Side-chain requirements of a nanobody designed against a Bacteroidota nuclear pore complex subunit

The target was a Bacteroidota protein annotated as a nuclear pore complex subunit, or possibly one domain of it.

Target sequence: MKDFVLEKTVKTPYVNCDSKSGVIKIIGRSIPENPEEFYLSIFDWIDKYFENPQKETTVNVQLEYINSGSSKFIMELFQRLQDYHDKGFLSKINWYYEEDDEAVLELGKHYQSMINIPFKLIEIY

Starting nanobody, numbered sequentially along the chain: QVQLVESGGALVQPGGSLRLSCAASGFVKTPLIQRWYRQAPGKEREWVAGMYKFTGRTSYEDSVKGRFTISRDDARNTVYLQMNSLKPEDTAVYYCNVFDGEEYWGQGTQVTVSS

The predicted pose of the binder on its target:
């Protein structure tokens, strides 16, 4: 299984999906003009990865800005992880937010309330 | 840089078949998502078919399922759309689309299905 890396841009986050460690990172800003294609590429990798996953998969999300289109697909990402978790493929989500960023914190709380896999809200400076 | 060139558009009779090609240059590896779109005169461009890099899964708009097949030749860096059982409503300019961190479009190729 090849690893998947997208470099950060002014409109899209850095993405690193590492099959050997079972660690997925999404870091930066998510304001793509077409968020569907951006997130569908991640879903495609995830579906392939879960054919033979690690014992536990960790998803680290650190987004300093998220537009409404992206927030929908981030929910679909978490729902996809939930579906695999319900089949016995364990996952956990770490949601990072900056101390003074109420918008990102509240979005994280919203996702946390809707997802039944381990979901931590982690403050950063 | 990255260029997508469609070919194979033609005039065909209803019930006929046609294969479109999309040759890509400037990519060194298989793109993340490869798609076909079409646009009929006076209408909005609509998605037709897609193919994903990692799973290899293909997907199709309902009206073309069972008639159209998307495929890829990695050696030629070319994506195909095999179109069978063509209908007049399939008449459109067909566009190749690629996502590989950024989105790219071809110039289009005209398909006309007319008796």
């Amino acid at each position: 299984m090849k690893d998947f890396v997208l470099e950060k841009t002014v409109k899209t986050p850095y993405v690193n999906c590492d099959s050997k460690s079972g660690v997925i990172k999404i870091i930066g800003r998510s304001i793509p003009e077409n968020p569907e294609e951006f997130y569908l590429s991640i879903f495609d990798w995830i579906d392939k990865y879960f054919e033979n996953p690690q014992k536990e998969t960790t998803v680290n999300v650190q987004l300093e800005y998220i537009n409404s289109g992206s927030s929908k697909f981030i929910m679909e990402l978490f729902q996809r992880l939930q579906d695999y978790h319900d089949k016995g493929f364990l996952s956990k989500i770490n949601w990072y937010y900056e101390e003074d960023d109420e918008a990102v914190l509240e979005l994280g709380k919203h996702y946390q309330s809707m997802i039944n896999i381990p979901f931590k809200l982690i403050e950063i400076y | 840089q990255v260029q997508l060139v469609e070919s194979g558009g033609a005039l065909v009779q209803p019930g006929g078949s046609l294969r479109l090609s999309c040759a890509a240059s400037g990519f060194v590896k298989t793109p993340l998502i490869q798609r076909w779109y079409r646009q009929a005169p006076g209408k909005e461009r609509e998605w037709v078919a897609g193919m994903y890099k990692f799973t290899g899964r293909t997907s199709y708009e309902d009206s073309v399922k069972g008639r159209f097949t998307i495929s890829r030749d990695d050696a030629r860096n070319t994506v195909y759309l095999q179109m069978n059982s063509l209908k007049p409503e399939d008449t459109a300019v067909y566009y190749c689309n690629v996502f590989d961190g950024e989105e790219y479009w071809g110039q289009g190729t005209q398909v006309t299905v007319s008796s």

All structures and effects reported here were computed predictions, not measurements.

The first step, I33Y, replaced a CDR1 isoleucine that lay against target Glu37, Leu40 and Ser41. In the model, the variant looked like a far worse binder than the parent sequence. It could not be placed confidently on the target, perhaps because the ring was too bulky, and Ile33 was kept.

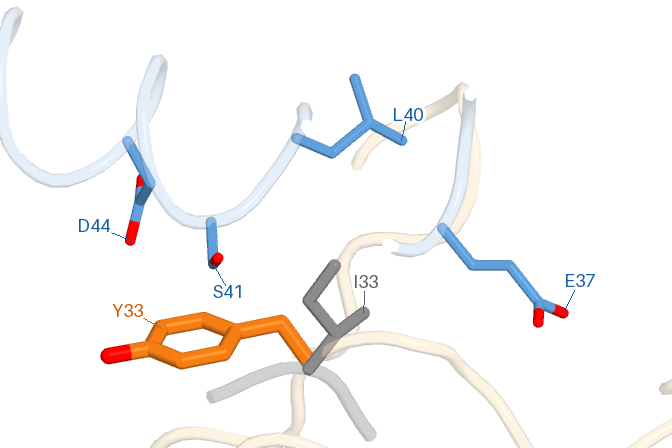
The I33Y mutation, with the old side chain in gray, the new one in orange, and target Glu37, Leu40, Ser41 and Asp44 in blue. In every panel, a dashed line is a polar contact in that particular model; a bond that most other predictions lack is treated as absent in the text.

F54L altered a CDR2 phenylalanine that contacted target Phe4, Asp44, Trp45 and Lys48 and made a backbone hydrogen bond to Asp44. According to the prediction, the variant bound far worse than the parent sequence. No reliable complex emerged, suggesting that leucine could not replace a broad ring beside the target's aromatic residues. Phe54 stayed.

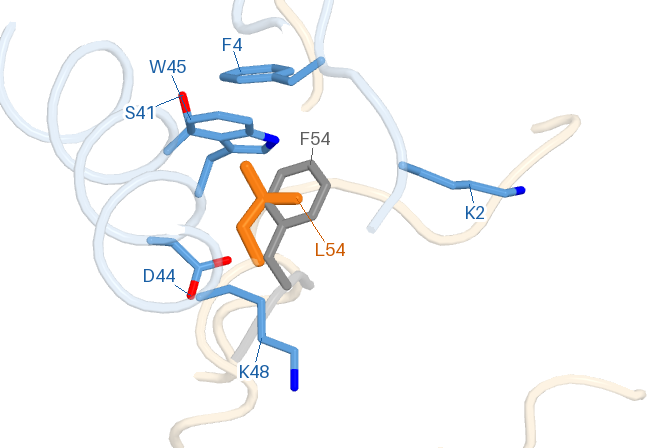
F54L overlaid on the parent pose, near target Phe4, Asp44, Trp45 and Lys48.

T55S removed a methyl group from a CDR2 threonine that touched target Asp44, Asp47 and Lys48, with backbone and side-chain hydrogen bonds to Asp44. Predicted affinity was about level with that of the parent sequence, which was retained. Serine preserved the hydrogen bonds but lost the packing, and binder Phe99 lost contact with target Ser41. The hydroxyl therefore seemed more important than the methyl.

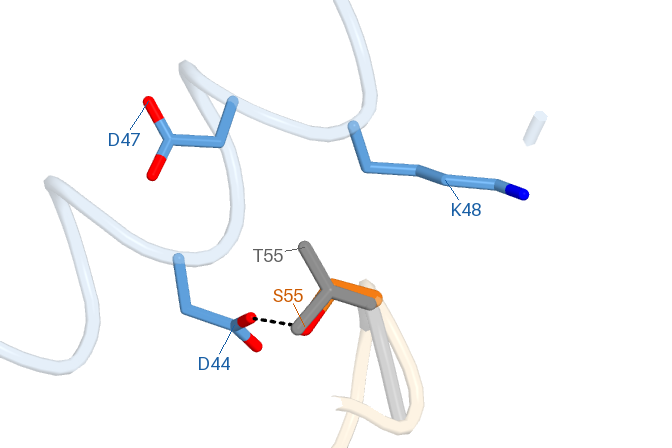
T55S with target Asp44, Asp47 and Lys48.

T55F put an aromatic ring in place of the same hydrogen-bonding threonine. The modelled variant looked like a much poorer binder than the parent sequence and was dropped. Its position on the target was uncertain; the missing hydroxyl, the added bulk or both may have been responsible.

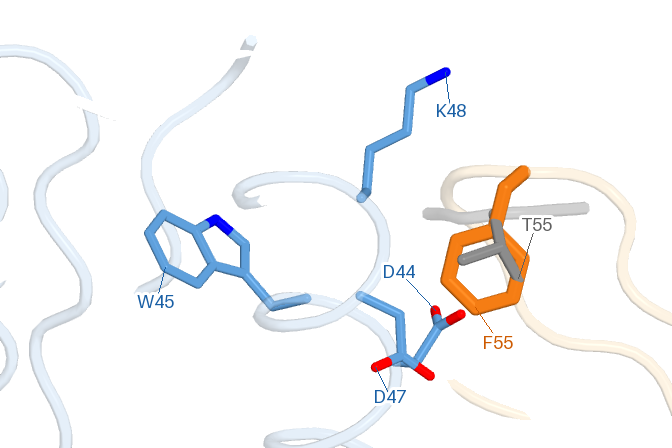
T55F overlaid on the parent pose, near target Asp44, Trp45, Asp47 and Lys48.

E103P replaced a CDR3 glutamate that rested against target Glu37, bringing like charges together. The variant was predicted to bind far better and became the parent sequence. Proline only grazed Glu37, so the gain probably came from relief of repulsion, although a stiffer loop may also have helped.

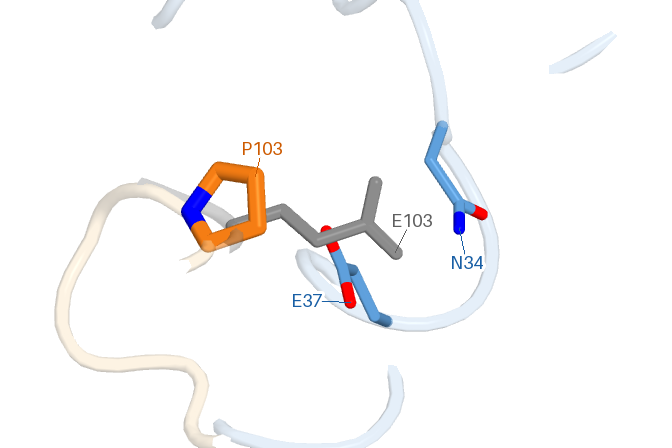
E103P with target Asn34 and Glu37.

Y52H changed a CDR2 tyrosine that leaned on target Asp44. A large loss in affinity relative to the parent sequence was predicted, and tyrosine stayed. The variant had no dependable binding orientation, possibly because the smaller, more polar histidine offered too little nonpolar surface.

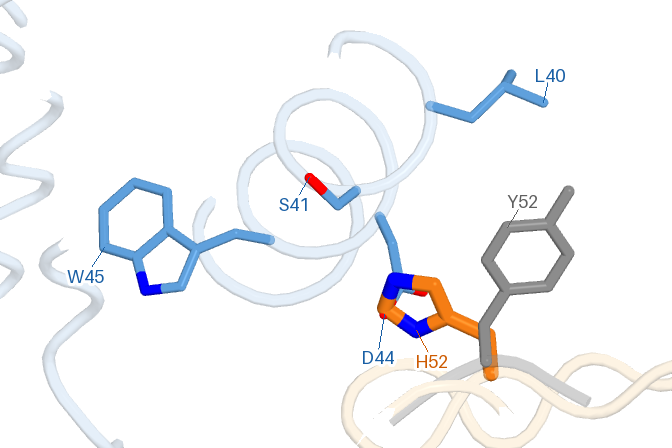
Y52H overlaid on the parent pose, near target Leu40, Ser41, Asp44 and Trp45.

F54L was then tried alongside Pro103, with the phenylalanine still set against target Phe4, Asp44, Trp45 and Lys48. The computed variant looked like a far weaker binder than the parent sequence and was discarded. Again no confident placement was found, so the CDR3 change apparently could not compensate for losing the ring.

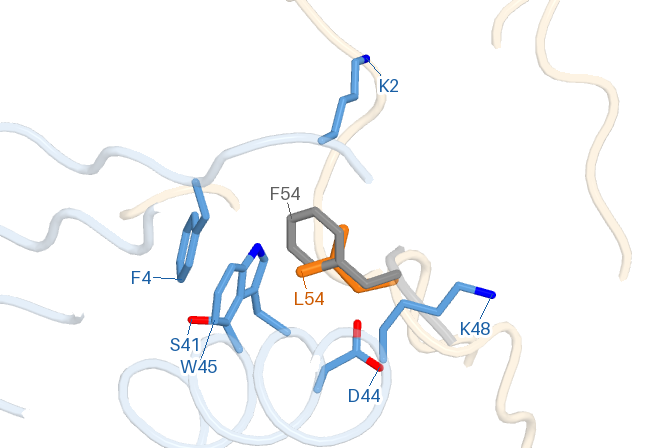
F54L overlaid on the parent pose, among target Lys2, Phe4, Asp44, Trp45 and Lys48.

Y52W enlarged the binder's ring beside target Asp44. According to the prediction, the variant bound worse than the parent sequence, and it was set aside. Tryptophan reached target Leu40 as well as Asp44, so the contacts alone did not explain the loss.

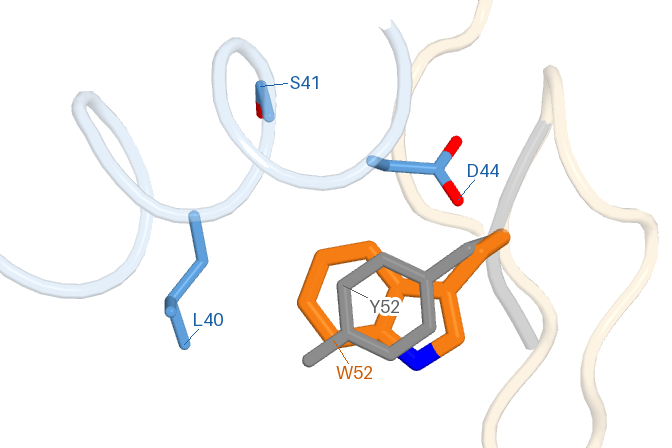
Y52W with target Leu40, Ser41 and Asp44.

I33M replaced the CDR1 isoleucine, which in this parent contacted only target Glu37. Expected affinity was roughly unchanged, and the mutation was not carried forward. Methionine made the same contact, suggesting that another nonpolar chain of similar volume could serve.

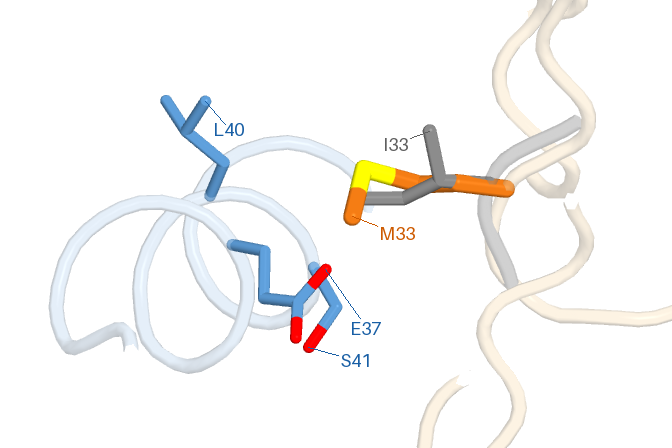
I33M with target Glu37, Leu40 and Ser41.

R57Y exchanged a CDR2 arginine that formed a salt bridge with target Asp47 in the current parent. In the model, the variant looked like a far worse binder, and Arg57 was kept. No trustworthy complex was obtained, plausibly because neutral tyrosine could not supply the charge pairing.

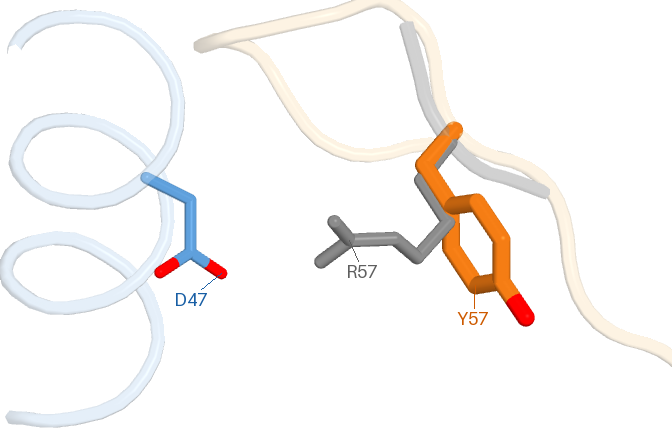
R57Y overlaid on the parent pose, near target Asp47.

L32G removed a CDR1 side chain that nestled against target Phe4, Leu6 and Ser41. The variant was predicted to bind far worse than the parent sequence and was dropped. Its placement was unresolved; glycine presumably left this largely hydrophobic patch uncovered and may have loosened the loop.

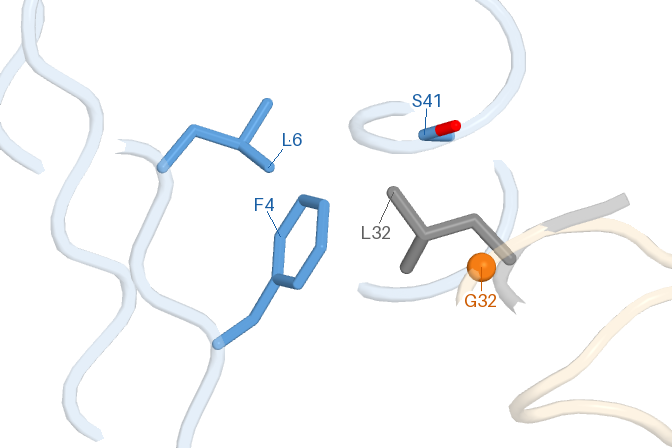
L32G with target Phe4, Leu6 and Ser41.

I33T made the binder residue beside target Glu37 smaller and more polar. Computed affinity fell relative to the parent sequence, which was retained. Threonine held no consistent contact with the target, probably because it was too short.

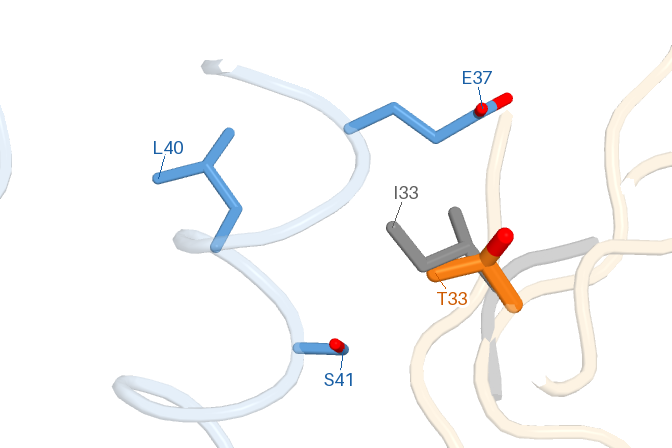
I33T with target Glu37, Leu40 and Ser41.

T55V substituted a methyl for the binder hydroxyl that bonded to target Asp44. The modelled variant looked like a much worse binder than the parent sequence and was discarded. It could not be positioned reliably. Because valine nearly matches threonine in shape, and serine had been tolerated, this pointed to the side-chain hydrogen bond as the key feature.

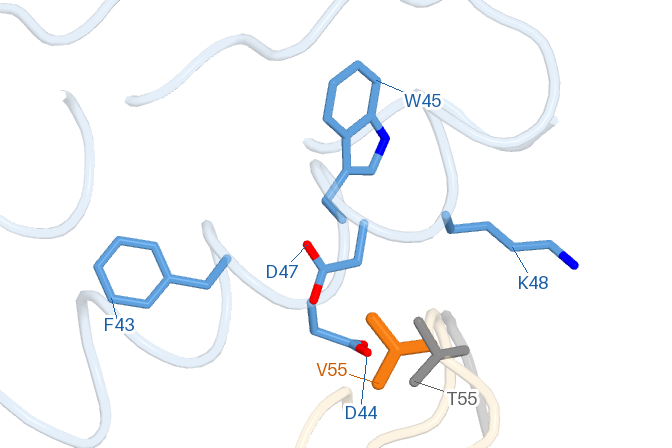
T55V overlaid on the parent pose, near target Asp44, Asp47 and Lys48.

L32N introduced an amide where the binder's leucine met target Phe4, Leu6 and Ser41. According to the prediction, binding was far weaker than for the parent sequence, so leucine stayed. Asparagine still touched Phe4 and Ser41 but not Leu6, and binder Ile33 lost contact with target Glu37. Together with the glycine result, this implied a need for hydrophobic bulk.

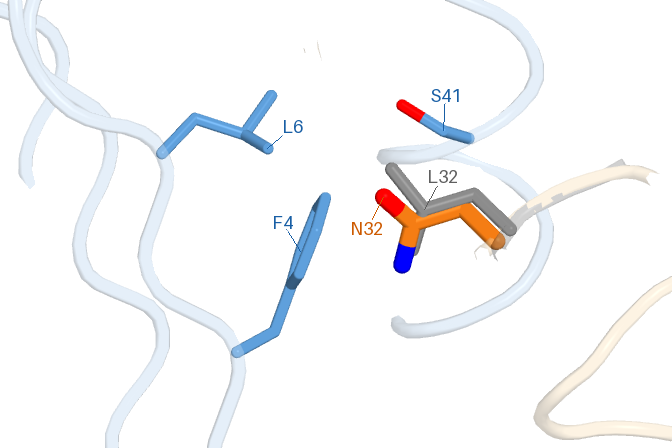
L32N with target Phe4, Leu6 and Ser41.

I33R placed a positive charge where the binder's isoleucine touched target Glu37. A large loss in affinity was predicted, and the parent sequence was kept. Arg33 lay against Glu37 and formed a salt bridge with it, but binder Arg35 lost its own bridge to that residue. The new arginine seemed to displace an existing partner at a position better suited to a medium-sized nonpolar chain.

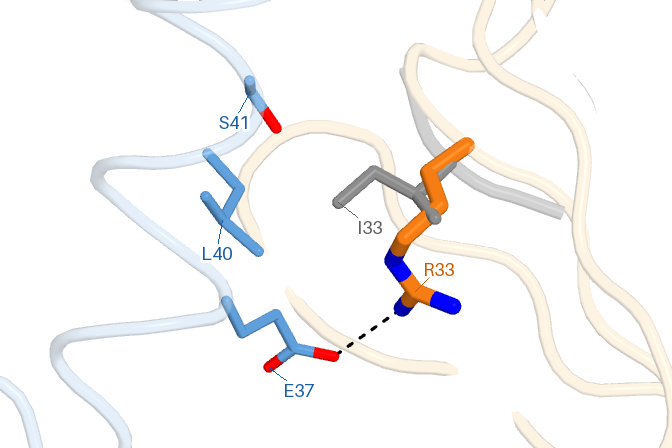
I33R with target Glu37, Leu40 and Ser41.

K53H changed a CDR2 lysine whose contact was a backbone hydrogen bond to target Asp44. In the model, the variant looked like a better binder, and it became the parent sequence. Histidine kept that bond, while binder Phe54 gained contact with target Lys2. The benefit may have been indirect, through a small adjustment of the loop.

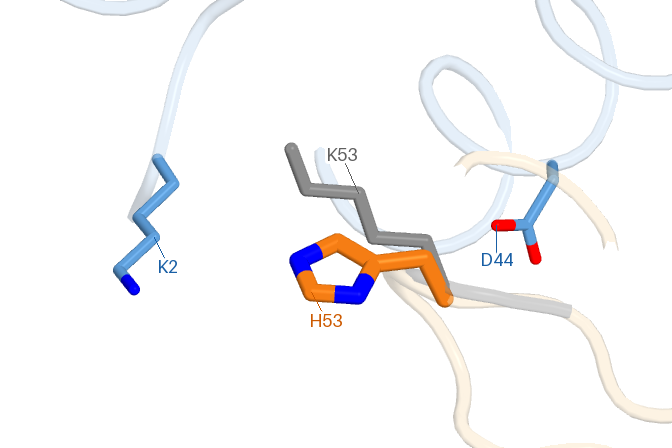
K53H with target Lys2 and Asp44.

Y52M replaced the CDR2 tyrosine, which by now touched target Leu40 as well as Asp44. The variant was predicted to bind better than the parent sequence and was adopted. Methionine had the same partners, leaving the gain unexplained by contacts. A flexible nonpolar chain may have fitted the helix surface more closely than the rings of tyrosine, histidine or tryptophan.

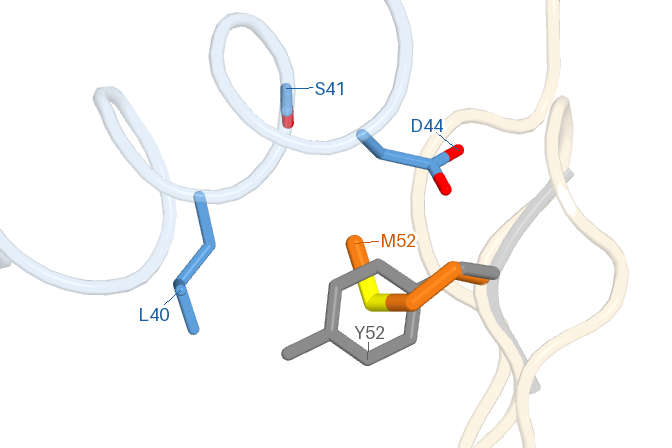
Y52M with target Leu40, Ser41 and Asp44.

The best design combined E103P, K53H and Y52M. It had a confidently modelled interface and was predicted to bind far better than the starting nanobody.

Final sequence: QVQLVESGGALVQPGGSLRLSCAASGFVKTPLIQRWYRQAPGKEREWVAGMMHFTGRTSYEDSVKGRFTISRDDARNTVYLQMNSLKPEDTAVYYCNVFDGEPYWGQGTQVTVSS

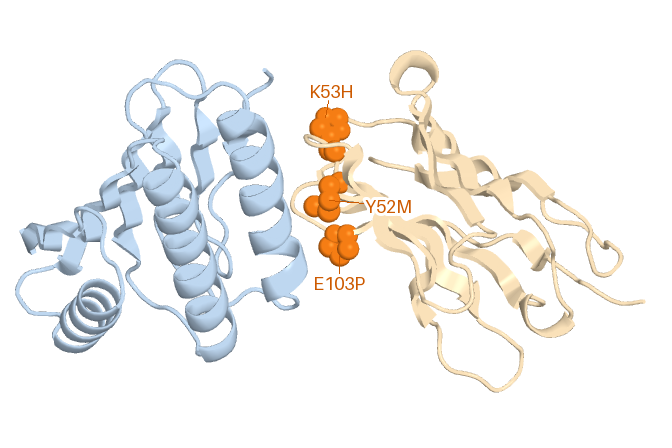
The final complex, with the target in pale blue, the binder in pale orange, and the side chains introduced by Y52M, K53H and E103P as orange spheres.

Overall, the predictions favored a binder that covered the target's acidic helical face from Glu37 to Lys48 and the neighboring strand residues Phe4 and Leu6. In CDR2, they favored an aromatic ring at position 54 against target Phe4 and Trp45, a small hydroxyl-bearing residue at 55 for target Asp44, and arginine at 57 for target Asp47, supported by methionine at 52 and histidine at 53. In CDR1, they favored hydrophobic leucine at 32 and a medium-sized nonpolar chain at 33. Binder Arg35, paired with target Glu37, and binder Phe99, against target Glu37 and Phe38, completed the interface but were never varied.

The features to avoid, on the same computed evidence, were an acidic residue at binder position 103 facing target Glu37, glycine or a polar residue at 32, and a bulky, polar or charged residue at 33. Histidine or tryptophan at 52 was also disfavored, as was losing the ring at 54, the hydroxyl at 55 or the positive charge at 57.